The surface this nanobody covers on its target, a PqqD family peptide modification chaperone, combines the sides of helices with a stretch of beta strand beside them. It is a mixed landscape of hydrophobic side chains, exposed backbone and scattered charges, many of them acidic. Every structure and every effect on binding described here is computed by a predictive model, not measured.

Target sequence: MSKFIMRHPDLLAVPMDGDLVMMSISQGRYYGINPVGAIIWETLQTPQTMEQLYQAVVAEFAVDAETCANDVQSFITQLLDAQIVQYA

Starting nanobody: QVQLQESGGGLVQAGGSLRLSCAASGRSFVFDTMGWYRQAPGKERELVATIDVRGKTNYADSVRGRFTIARDNAKNTVYLQMNSLNPEDTAVYYCNARDGFLSGPAADPYWGQGTQVTVSS

Co-folded model of the target and the binder:
Amino acid sequence: MSKFIMRHPDLLAVPMDGDLVMMSISQGRYYGINPVGAIIWETLQTPQTMEQLYQAVVAEFAVDAETCANDVQSFITQLLDAQIVQYA
Amino acid sequence: QVQLQESGGGLVQAGGSLRLSCAASGRSFVFDTMGWYRQAPGKERELVATIDVRGKTNYADSVRGRFTIARDNAKNTVYLQMNSLNPEDTAVYYCNARDGFLSGPAADPYWGQGTQVTVSS
């Protein structure tokens, strides 16, 4: 059964000059998200499965799904570790 | 293990050309911004050229019109074609990869070992 990924509820995020800057309250650190990551973040306005996130990247950059799946997985793992996203 | 390996450097006469390659391994770099930097003796490392995920390029003013950056995602490789070389282009050239998803302190770039380019007059 596919898990849903969602934005962490305690995250503060502001757009800055085309980038997205997020602050982890628990870690007291800033996180920047480049434009590729921003597509994923926008899609997470609602909870998404990993496959739905792959498809959003494929639609935006016209890359094949197998190529992007590993990169998107790695990115989401980093966001999970930083508590920027969580499983629903 | 993520690794960037430069090749194609060497000695060339002024007015000549070289093509540098940077082979990336350990993961896909399709979404990274790839770049070339150079460092001449006694100088700071400086940007030469970048190419982003969509193929958009940027060049330092000193190389614009002479150098061309290109990427081959199927081979996980980025190239720098250097034409009309002059002695001021003599430097160690470094390949660099920056994450296309994260920026700032959480996304340190990867660097290659460097390849020497020497342009004789």
């Amino acid at each position: 059964m596919s898990k849903f990924i969602m934005r962490h509820p305690d995250l503060l995020a502001v757009p800055m000059d085309g980038d997205l800057v997020m602050m982890s309250i628990s870690q007291g650190r800033y996180y920047g998200i480049n434009p590729v990551g921003a597509i994923i973040w926008e899609t997470l306005q609602t909870p998404q499965t990993m496959e739905q996130l792959y498809q959003a990247v494929v639609a935006e950059f016209a890359v094949d799904a197998e190529t992007c799946a590993n990169d998107v997985q790695s990115f989401i793992t980093q966001l999970l570790d930083a508590q920027i996203v969580q499983y629903a | 293990q993520v690794q960037l390996q430069e090749s194609g450097g060497g000695l060339v006469q002024a007015g000549g050309s070289l093509r540098l390659s940077c082979a990336a391994s350990g993961r896909s770099f399709v979404f990274d911004t790839m770049g070339w930097y150079r460092q001449a003796p006694g100088k700071e490392r400086e940007l030469v050229a970048t190419i982003d995920v969509r193929g958009k390029t940027n060049y330092a003013d000193s190389v614009r019109g002479r150098f061309t950056i290109a990427r081959d995602n199927a081979k996980n490789t980025v190239y720098l074609q250097m034409n009309s070389l002059n002695p001021e282009d003599t430097a160690v050239y470094y390949c660099n990869a920056r994450d296309g998803f994260l920026s700032g302190p959480a996304a340190d770039p990867y660097w290659g070992q460097g390849t020497q380019v020497t342009v004789s007059s």

Residues are numbered sequentially along each chain, not by an antibody scheme. All swaps are in the binder's three recognition loops, CDR1 to CDR3, and each mutant is compared with the working design, the best one so far.

## Mutant 1: positions 31 and 101

Swapping phenylalanine 31 to tryptophan in CDR1 and phenylalanine 101 to tyrosine in CDR3 is predicted to be harmful. The starting design has no reliable placement on the target, and these larger aromatics supply none, so contacts cannot explain the drop.

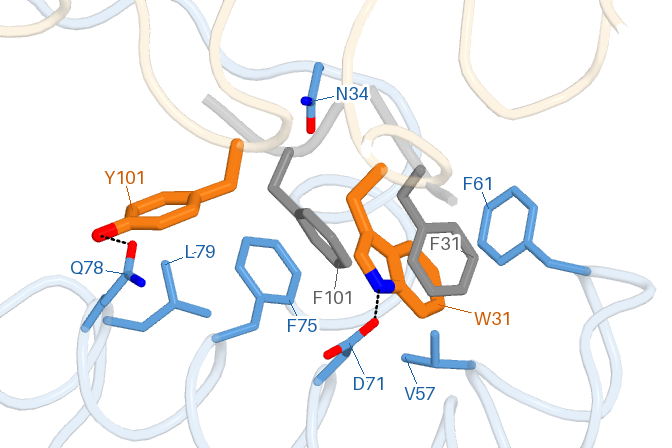
Phenylalanine 31 to tryptophan and phenylalanine 101 to tyrosine near target Phe61 and Phe75, with old side chains gray, new ones orange and target residues blue. The close-ups each come from a single predicted structure, whose polar contacts are dashed; the text follows the consensus of the predictions, so the two can differ.

## Mutant 2: positions 101 and 106

With phenylalanine 101 to asparagine and alanine 106 to tryptophan, predicted affinity decreases. CDR3 gives up one aromatic ring and gains another, but the binding position stays uncertain.

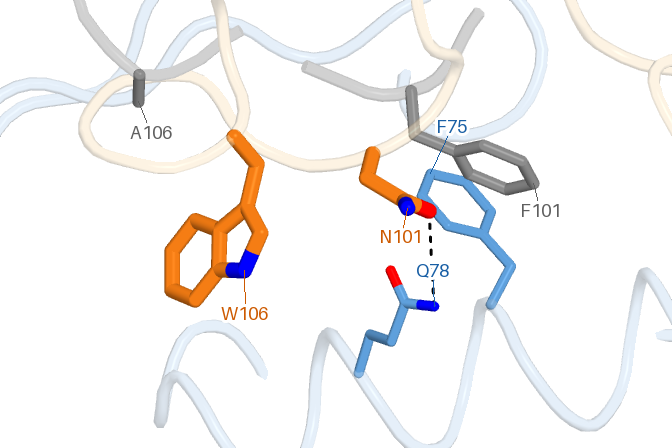
Phenylalanine 101 to asparagine and alanine 106 to tryptophan near target Phe75 and Gln78, with the old binder overlaid on the new pose.

## Mutant 3: positions 30 and 100

Valine 30 to isoleucine and glycine 100 to histidine are together predicted to be harmful. Both add bulk, to CDR1 and CDR3 respectively, and again there is no trustworthy interface to interpret.

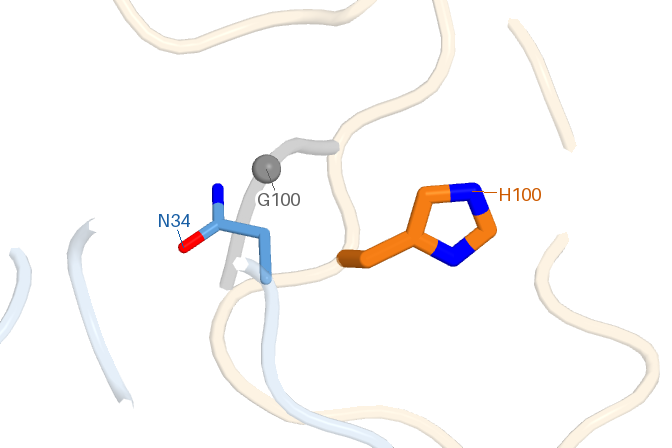
Glycine 100 to histidine near target Asn34, with the old binder overlaid on the new pose.

## Mutant 4: positions 54 and 101

Predicted affinity falls with arginine 54 to glutamate and phenylalanine 101 to glutamine. Reversing a CDR2 charge and making CDR3 more polar leaves the placement unresolved, and the starting sequence remains the working design.

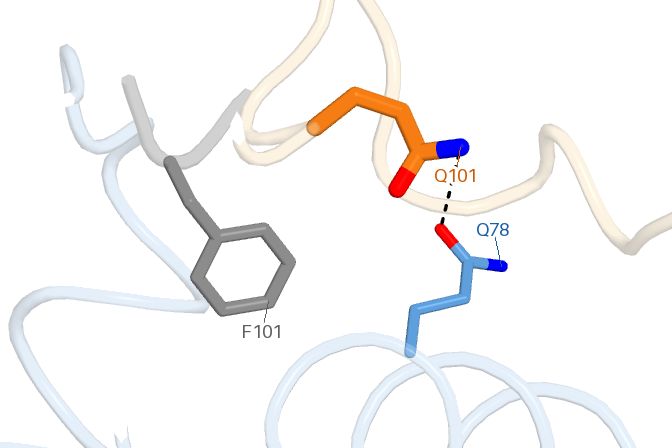
Phenylalanine 101 to glutamine near target Gln78, with the old binder overlaid on the new pose.

## Mutant 5: positions 31 and 108

Phenylalanine 31 to leucine, with aspartate 108 to arginine, increases predicted affinity greatly. A well-defined complex appears, with the binder's Leu31 nestled against target Val36, Phe61 and Cys68. A branched aliphatic chain may fit this hydrophobic patch better than a rigid ring. Arg108, in CDR3, has no consistent partner, though removing a negative charge could help near an acidic surface. Neither swap can take sole credit, and both enter the working design.

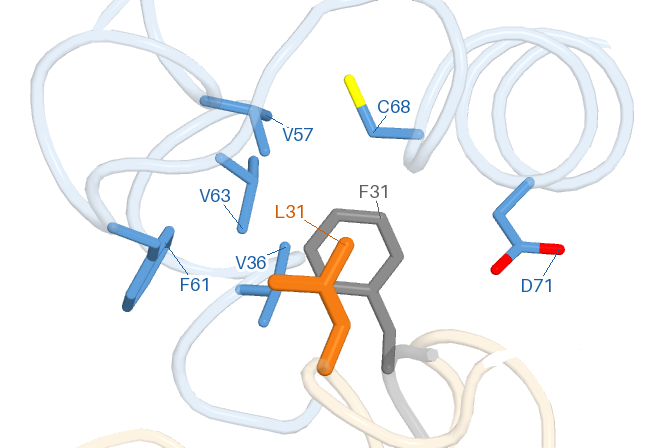
Phenylalanine 31 to leucine among target Val36, Phe61 and Cys68.

## Mutant 6: positions 31 and 103

The pairing of leucine 31 to glycine and serine 103 to aspartate is predicted to be very harmful. The defined pose disappears. Glycine removes the side chain that filled the hydrophobic patch. In CDR3, Ser103 was hydrogen bonded to target Asp19, which an aspartate would probably repel.

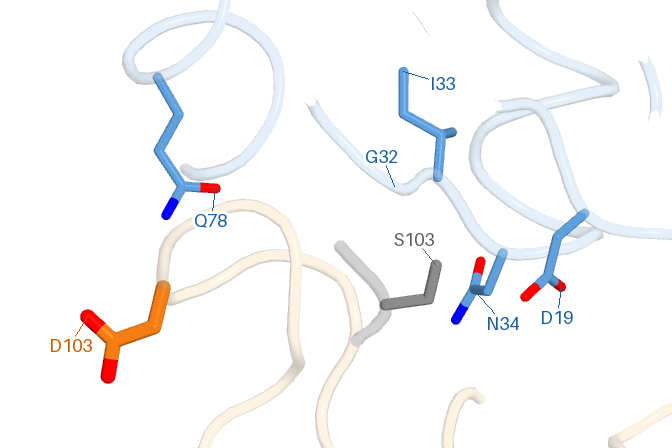
Serine 103 to aspartate near target Asp19 and Gly32, with the mutant overlaid on the earlier pose.

## Mutant 7: positions 52 and 99

Changing aspartate 52 to tyrosine and aspartate 99 to serine lowers predicted affinity. The binder's Asp52 only grazed target Pro35, and its Asp99 sat unfavorably close to target Asp71. Neither replacement finds a steady partner. Elsewhere, binder Leu31 trades Cys68 for Asp71 and binder Arg54 stops packing against Glu60, shifts that may outweigh the relief from charge repulsion.

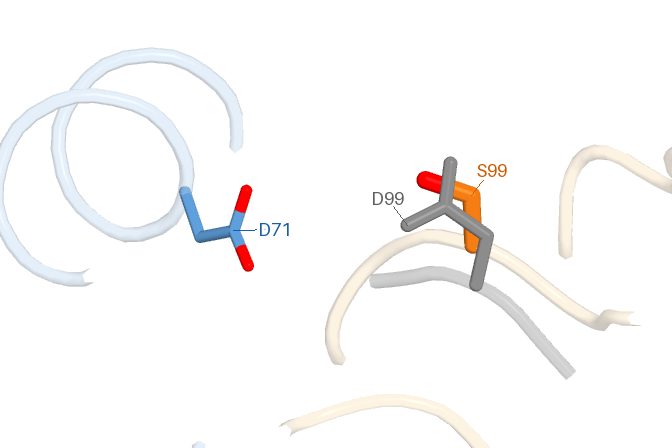
Aspartate 99 to serine near target Asp71.

## Mutant 8: positions 102 and 103

Leucine 102 to phenylalanine plus serine 103 to isoleucine is predicted to be helpful. Leu102 touched target Phe75 and Gln78, and the broader ring also reaches Tyr31, Ile33 and Leu79, bridging strand and helix. Ile103 gives up serine's hydrogen bonds to target Asp19 and the Ile33 backbone, but lies against those residues and keeps the backbone pairing with Gly32. The extra buried surface plausibly repays the lost bonds. Both swaps are kept.

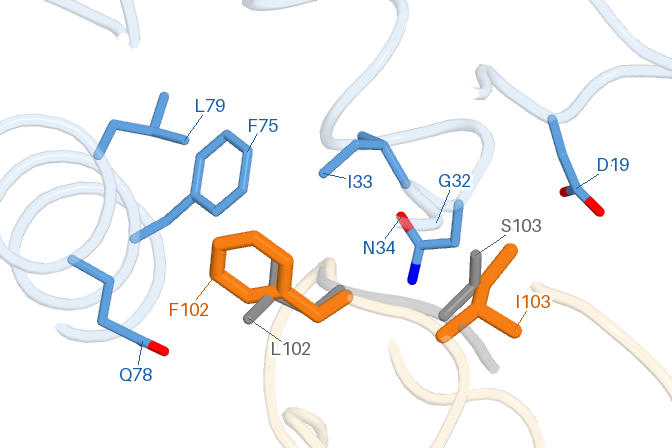
Leucine 102 to phenylalanine and serine 103 to isoleucine near target Asp19, Ile33, Phe75 and Leu79.

## Mutant 9: positions 31, 54 and 103

Predicted affinity drops sharply with leucine 31 to histidine, arginine 54 to histidine and isoleucine 103 to alanine. No dependable pose survives. A polar ring replaces the leucine in the hydrophobic patch, Arg54's salt bridge to target Glu60 is given up, and alanine offers the strand little to rest against. Any of these could contribute.

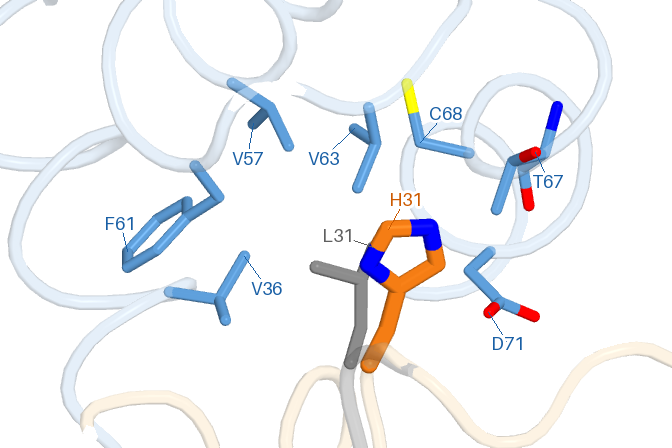
Leucine 31 to histidine near target Val36, Val57 and Phe61, with the mutant overlaid on the earlier pose.

## Mutant 10: positions 56 and 101

With lysine 56 to arginine and phenylalanine 101 to proline, predicted affinity increases. In CDR2, Arg56 keeps lysine's hydrogen bond to the target's Asp17 backbone while the salt bridge moves from Asp17 to Asp19. Phe101 reached toward target Val36, Ile40 and Val72, whereas the compact proline rests on Phe75, Gln78 and Leu79, preserving the backbone bond to Asn34.

Proline may also stiffen the loop. Nearby, binder Asp99 escapes its repulsion with target Asp71, and binder Ser28 gains a hydrogen bond to that residue. The pair joins the working design.

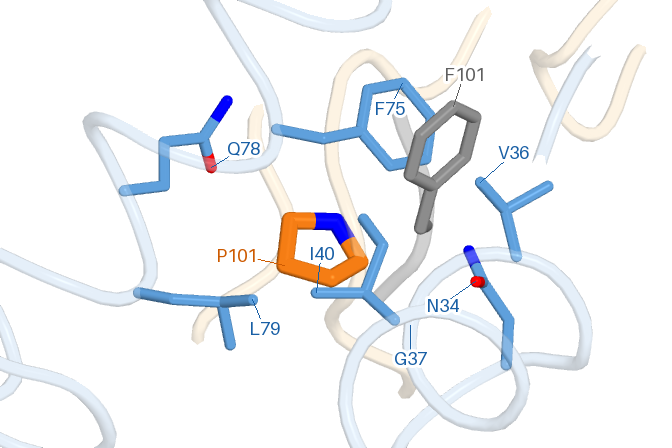
Phenylalanine 101 to proline near target Asn34, Phe75, Gln78 and Leu79.

## Mutant 11: positions 54 and 103

Swapping arginine 54 to serine and isoleucine 103 to glutamine is predicted to be harmful. Arg54 lay across target Pro35 and Phe61 and paired with Glu60, while serine just brushes Phe61. The neighboring binder Val53 also loses Pro35. Gln103 keeps the strand pairing and hydrogen bonds to target Asp19, so the contacts point more toward position 54.

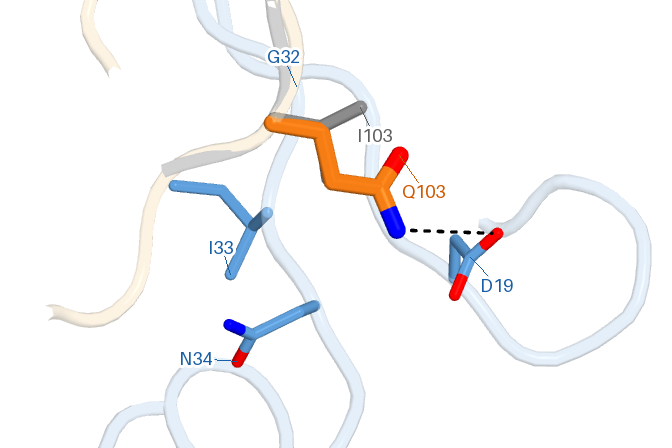
Isoleucine 103 to glutamine beside target Asp19, Gly32, Ile33 and Asn34.

## Mutant 12: positions 30, 102 and 103

A large decrease in predicted affinity follows valine 30 to serine, phenylalanine 102 to leucine and isoleucine 103 to phenylalanine. Ser30 loses valine's hold on target Val63 and Thr67. Leu102 retains only Ile33 from a target pocket that included Tyr31, Leu79 and Ile84. Phe103 keeps isoleucine's partners, so thinner packing at the other two positions is the likelier cause.

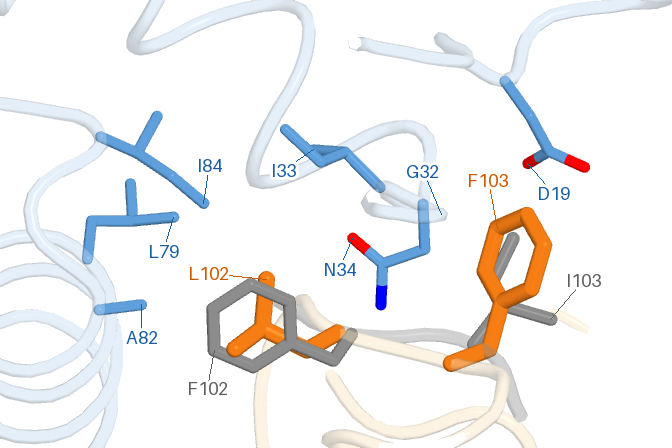
Phenylalanine 102 to leucine and isoleucine 103 to phenylalanine near target Ile33, Leu79 and Ile84.

## Mutant 13: positions 29, 53 and 101

Phenylalanine 29 to leucine, valine 53 to aspartate and proline 101 to isoleucine are predicted to be very harmful together. The placement becomes uncertain. Phe29 had little contact to lose, but Val53 sat against target Pro35, Val36 and Phe61, a greasy setting where a charge is probably costly. Losing proline's constraint on CDR3 may add to the damage.

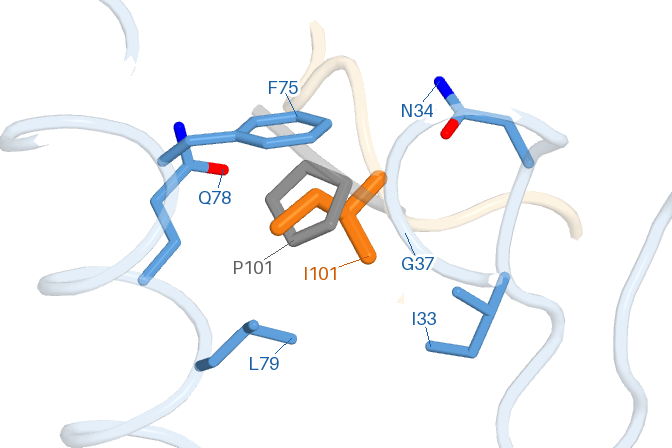
Proline 101 to isoleucine near target Asn34, Phe75 and Leu79.

## Mutant 14: positions 54, 101 and 108

Predicted affinity plunges with arginine 54 to aspartate, proline 101 to glutamine and arginine 108 to valine. Again no reliable complex forms. Aspartate would put a like charge near target Glu60, glutamine is a polar substitute on the patch around target Phe75, and Arg108 had been leaning on target Gln78. Their separate effects cannot be untangled.

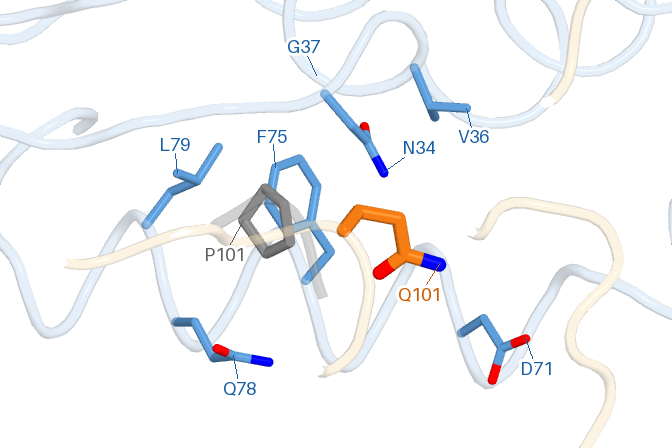
Proline 101 to glutamine near target Asn34, Phe75 and Gln78.

## Mutant 15: positions 54 and 101

Arginine 54 to valine with proline 101 to phenylalanine is predicted to be harmful. Val54 keeps target Pro35 but loses Glu60 and Phe61. Phe101 regains its old, wider contacts, yet binder Asp99 again crowds target Asp71 and binder Ser28 loses its hydrogen bond. This mirrors mutant 10, suggesting that the ring forces a less favorable arrangement on its neighbors.

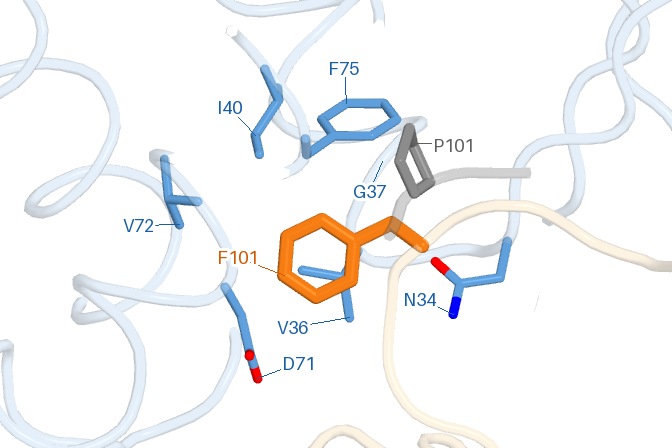
Proline 101 to phenylalanine near target Val36, Ile40, Asp71 and Phe75.

## Mutant 16: positions 31 and 100

Combining leucine 31 to phenylalanine with glycine 100 to lysine cuts predicted affinity steeply. The pose is lost, as in every design here without Leu31. The ring may be too bulky for the space among target Val36, Val57 and Cys68. However, Gly100 hydrogen bonded through its backbone to target Asn34, and lysine could spoil that close approach.

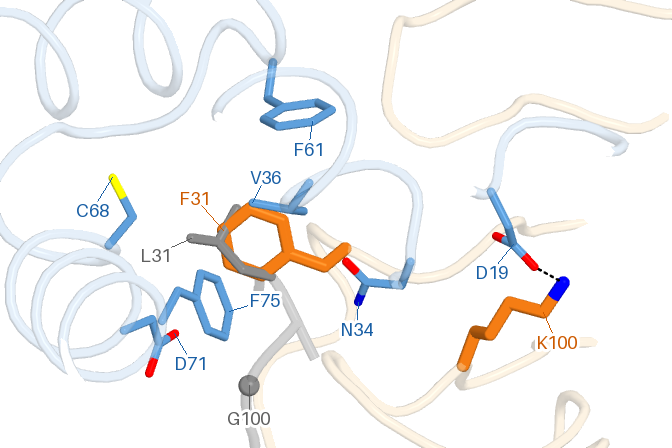
Leucine 31 to phenylalanine and glycine 100 to lysine near target Asn34, Val36 and Cys68.

## Mutant 17: positions 52, 99 and 106

Aspartate 52 to asparagine, aspartate 99 to glutamate and alanine 106 to glutamate together raise predicted affinity. Asn52 still only skims target Pro35, but sheds a charge. The longer Glu99 keeps the hydrogen bond to target Ser74, bonds to Gln78 through its side chain instead of its backbone, and rests on Phe75. Where Ala106 had no steady partner, glutamate forms a salt bridge with target Arg29 and lies against Tyr31. Acids thus seem welcome where they have a complementary partner. All three swaps carry forward.

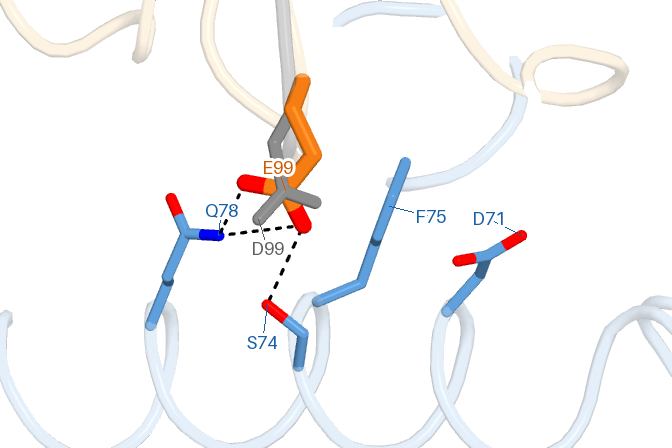
Aspartate 99 to glutamate near target Ser74, Phe75 and Gln78.

## Mutant 18: positions 28 and 102

Serine 28 to histidine and phenylalanine 102 to tryptophan are predicted to be harmless, with essentially no change. His28 touches target Thr67 as serine did. Trp102 fills the same pocket, adding target Ala82 and a hydrogen bond to Gln78, but binder Arg108 loses its contact with Gln78. Gains and losses may cancel, and the working design stays as it is.

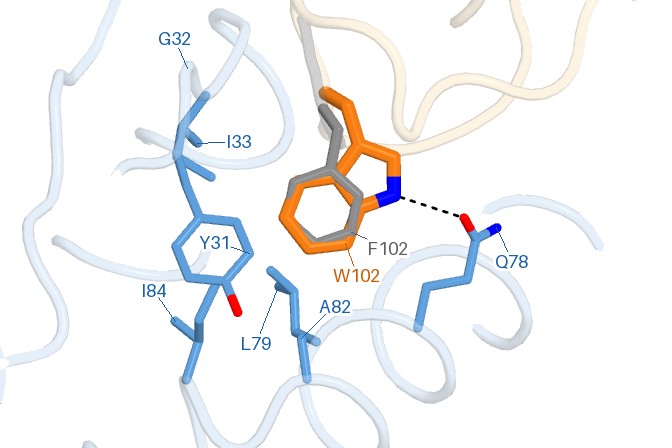
Phenylalanine 102 to tryptophan among target Tyr31, Ile33, Gln78 and Ala82.

## What this target wants

The best design overall is mutant 17, with a confidently modelled interface and predicted affinity far above the start.

Final sequence: QVQLQESGGGLVQAGGSLRLSCAASGRSFVLDTMGWYRQAPGKERELVATINVRGRTNYADSVRGRFTIARDNAKNTVYLQMNSLNPEDTAVYYCNAREGPFIGPEARPYWGQGTQVTVSS

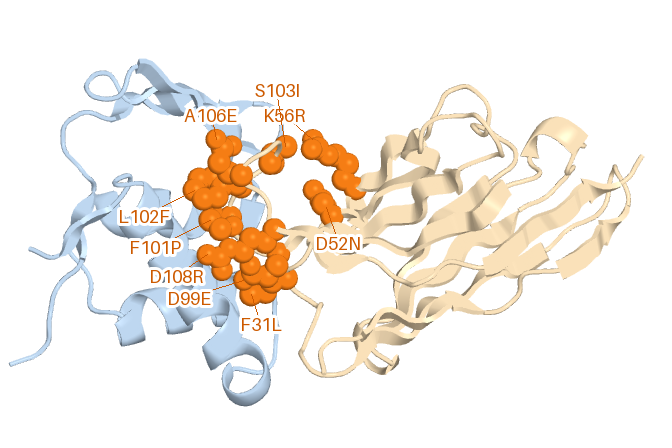
The final complex, with the target pale blue, the binder pale orange and side chains that differ from the start as orange spheres.

Because swaps came in groups, the preferences at individual positions are inferences. The predictions favor two hydrophobic anchors: leucine at binder position 31, against target Val36, Val57, Cys68 and Phe75, and an aromatic ring at 102, among target Tyr31, Ile33, Leu79 and Ile84. Valines at binder positions 30 and 53 extend the nonpolar contact. In CDR3, glycine at 100, proline at 101 and isoleucine at 103 suit a close approach that allows backbone hydrogen bonds to target Asn34 and Gly32.

Around this core, the predictions favor matched charges: binder Arg27, Arg54 and Arg56 facing target Asp71, Glu60 and Asp17, and binder Glu106 facing target Arg29. Glutamate at binder position 99 suits the target's Ser74 and Gln78. They disfavor replacing the binder's Leu31 with a ring or a glycine, shortening Arg54, shrinking the ring at 102, and placing acids on the hydrophobic patches or beside the target's own carboxylates.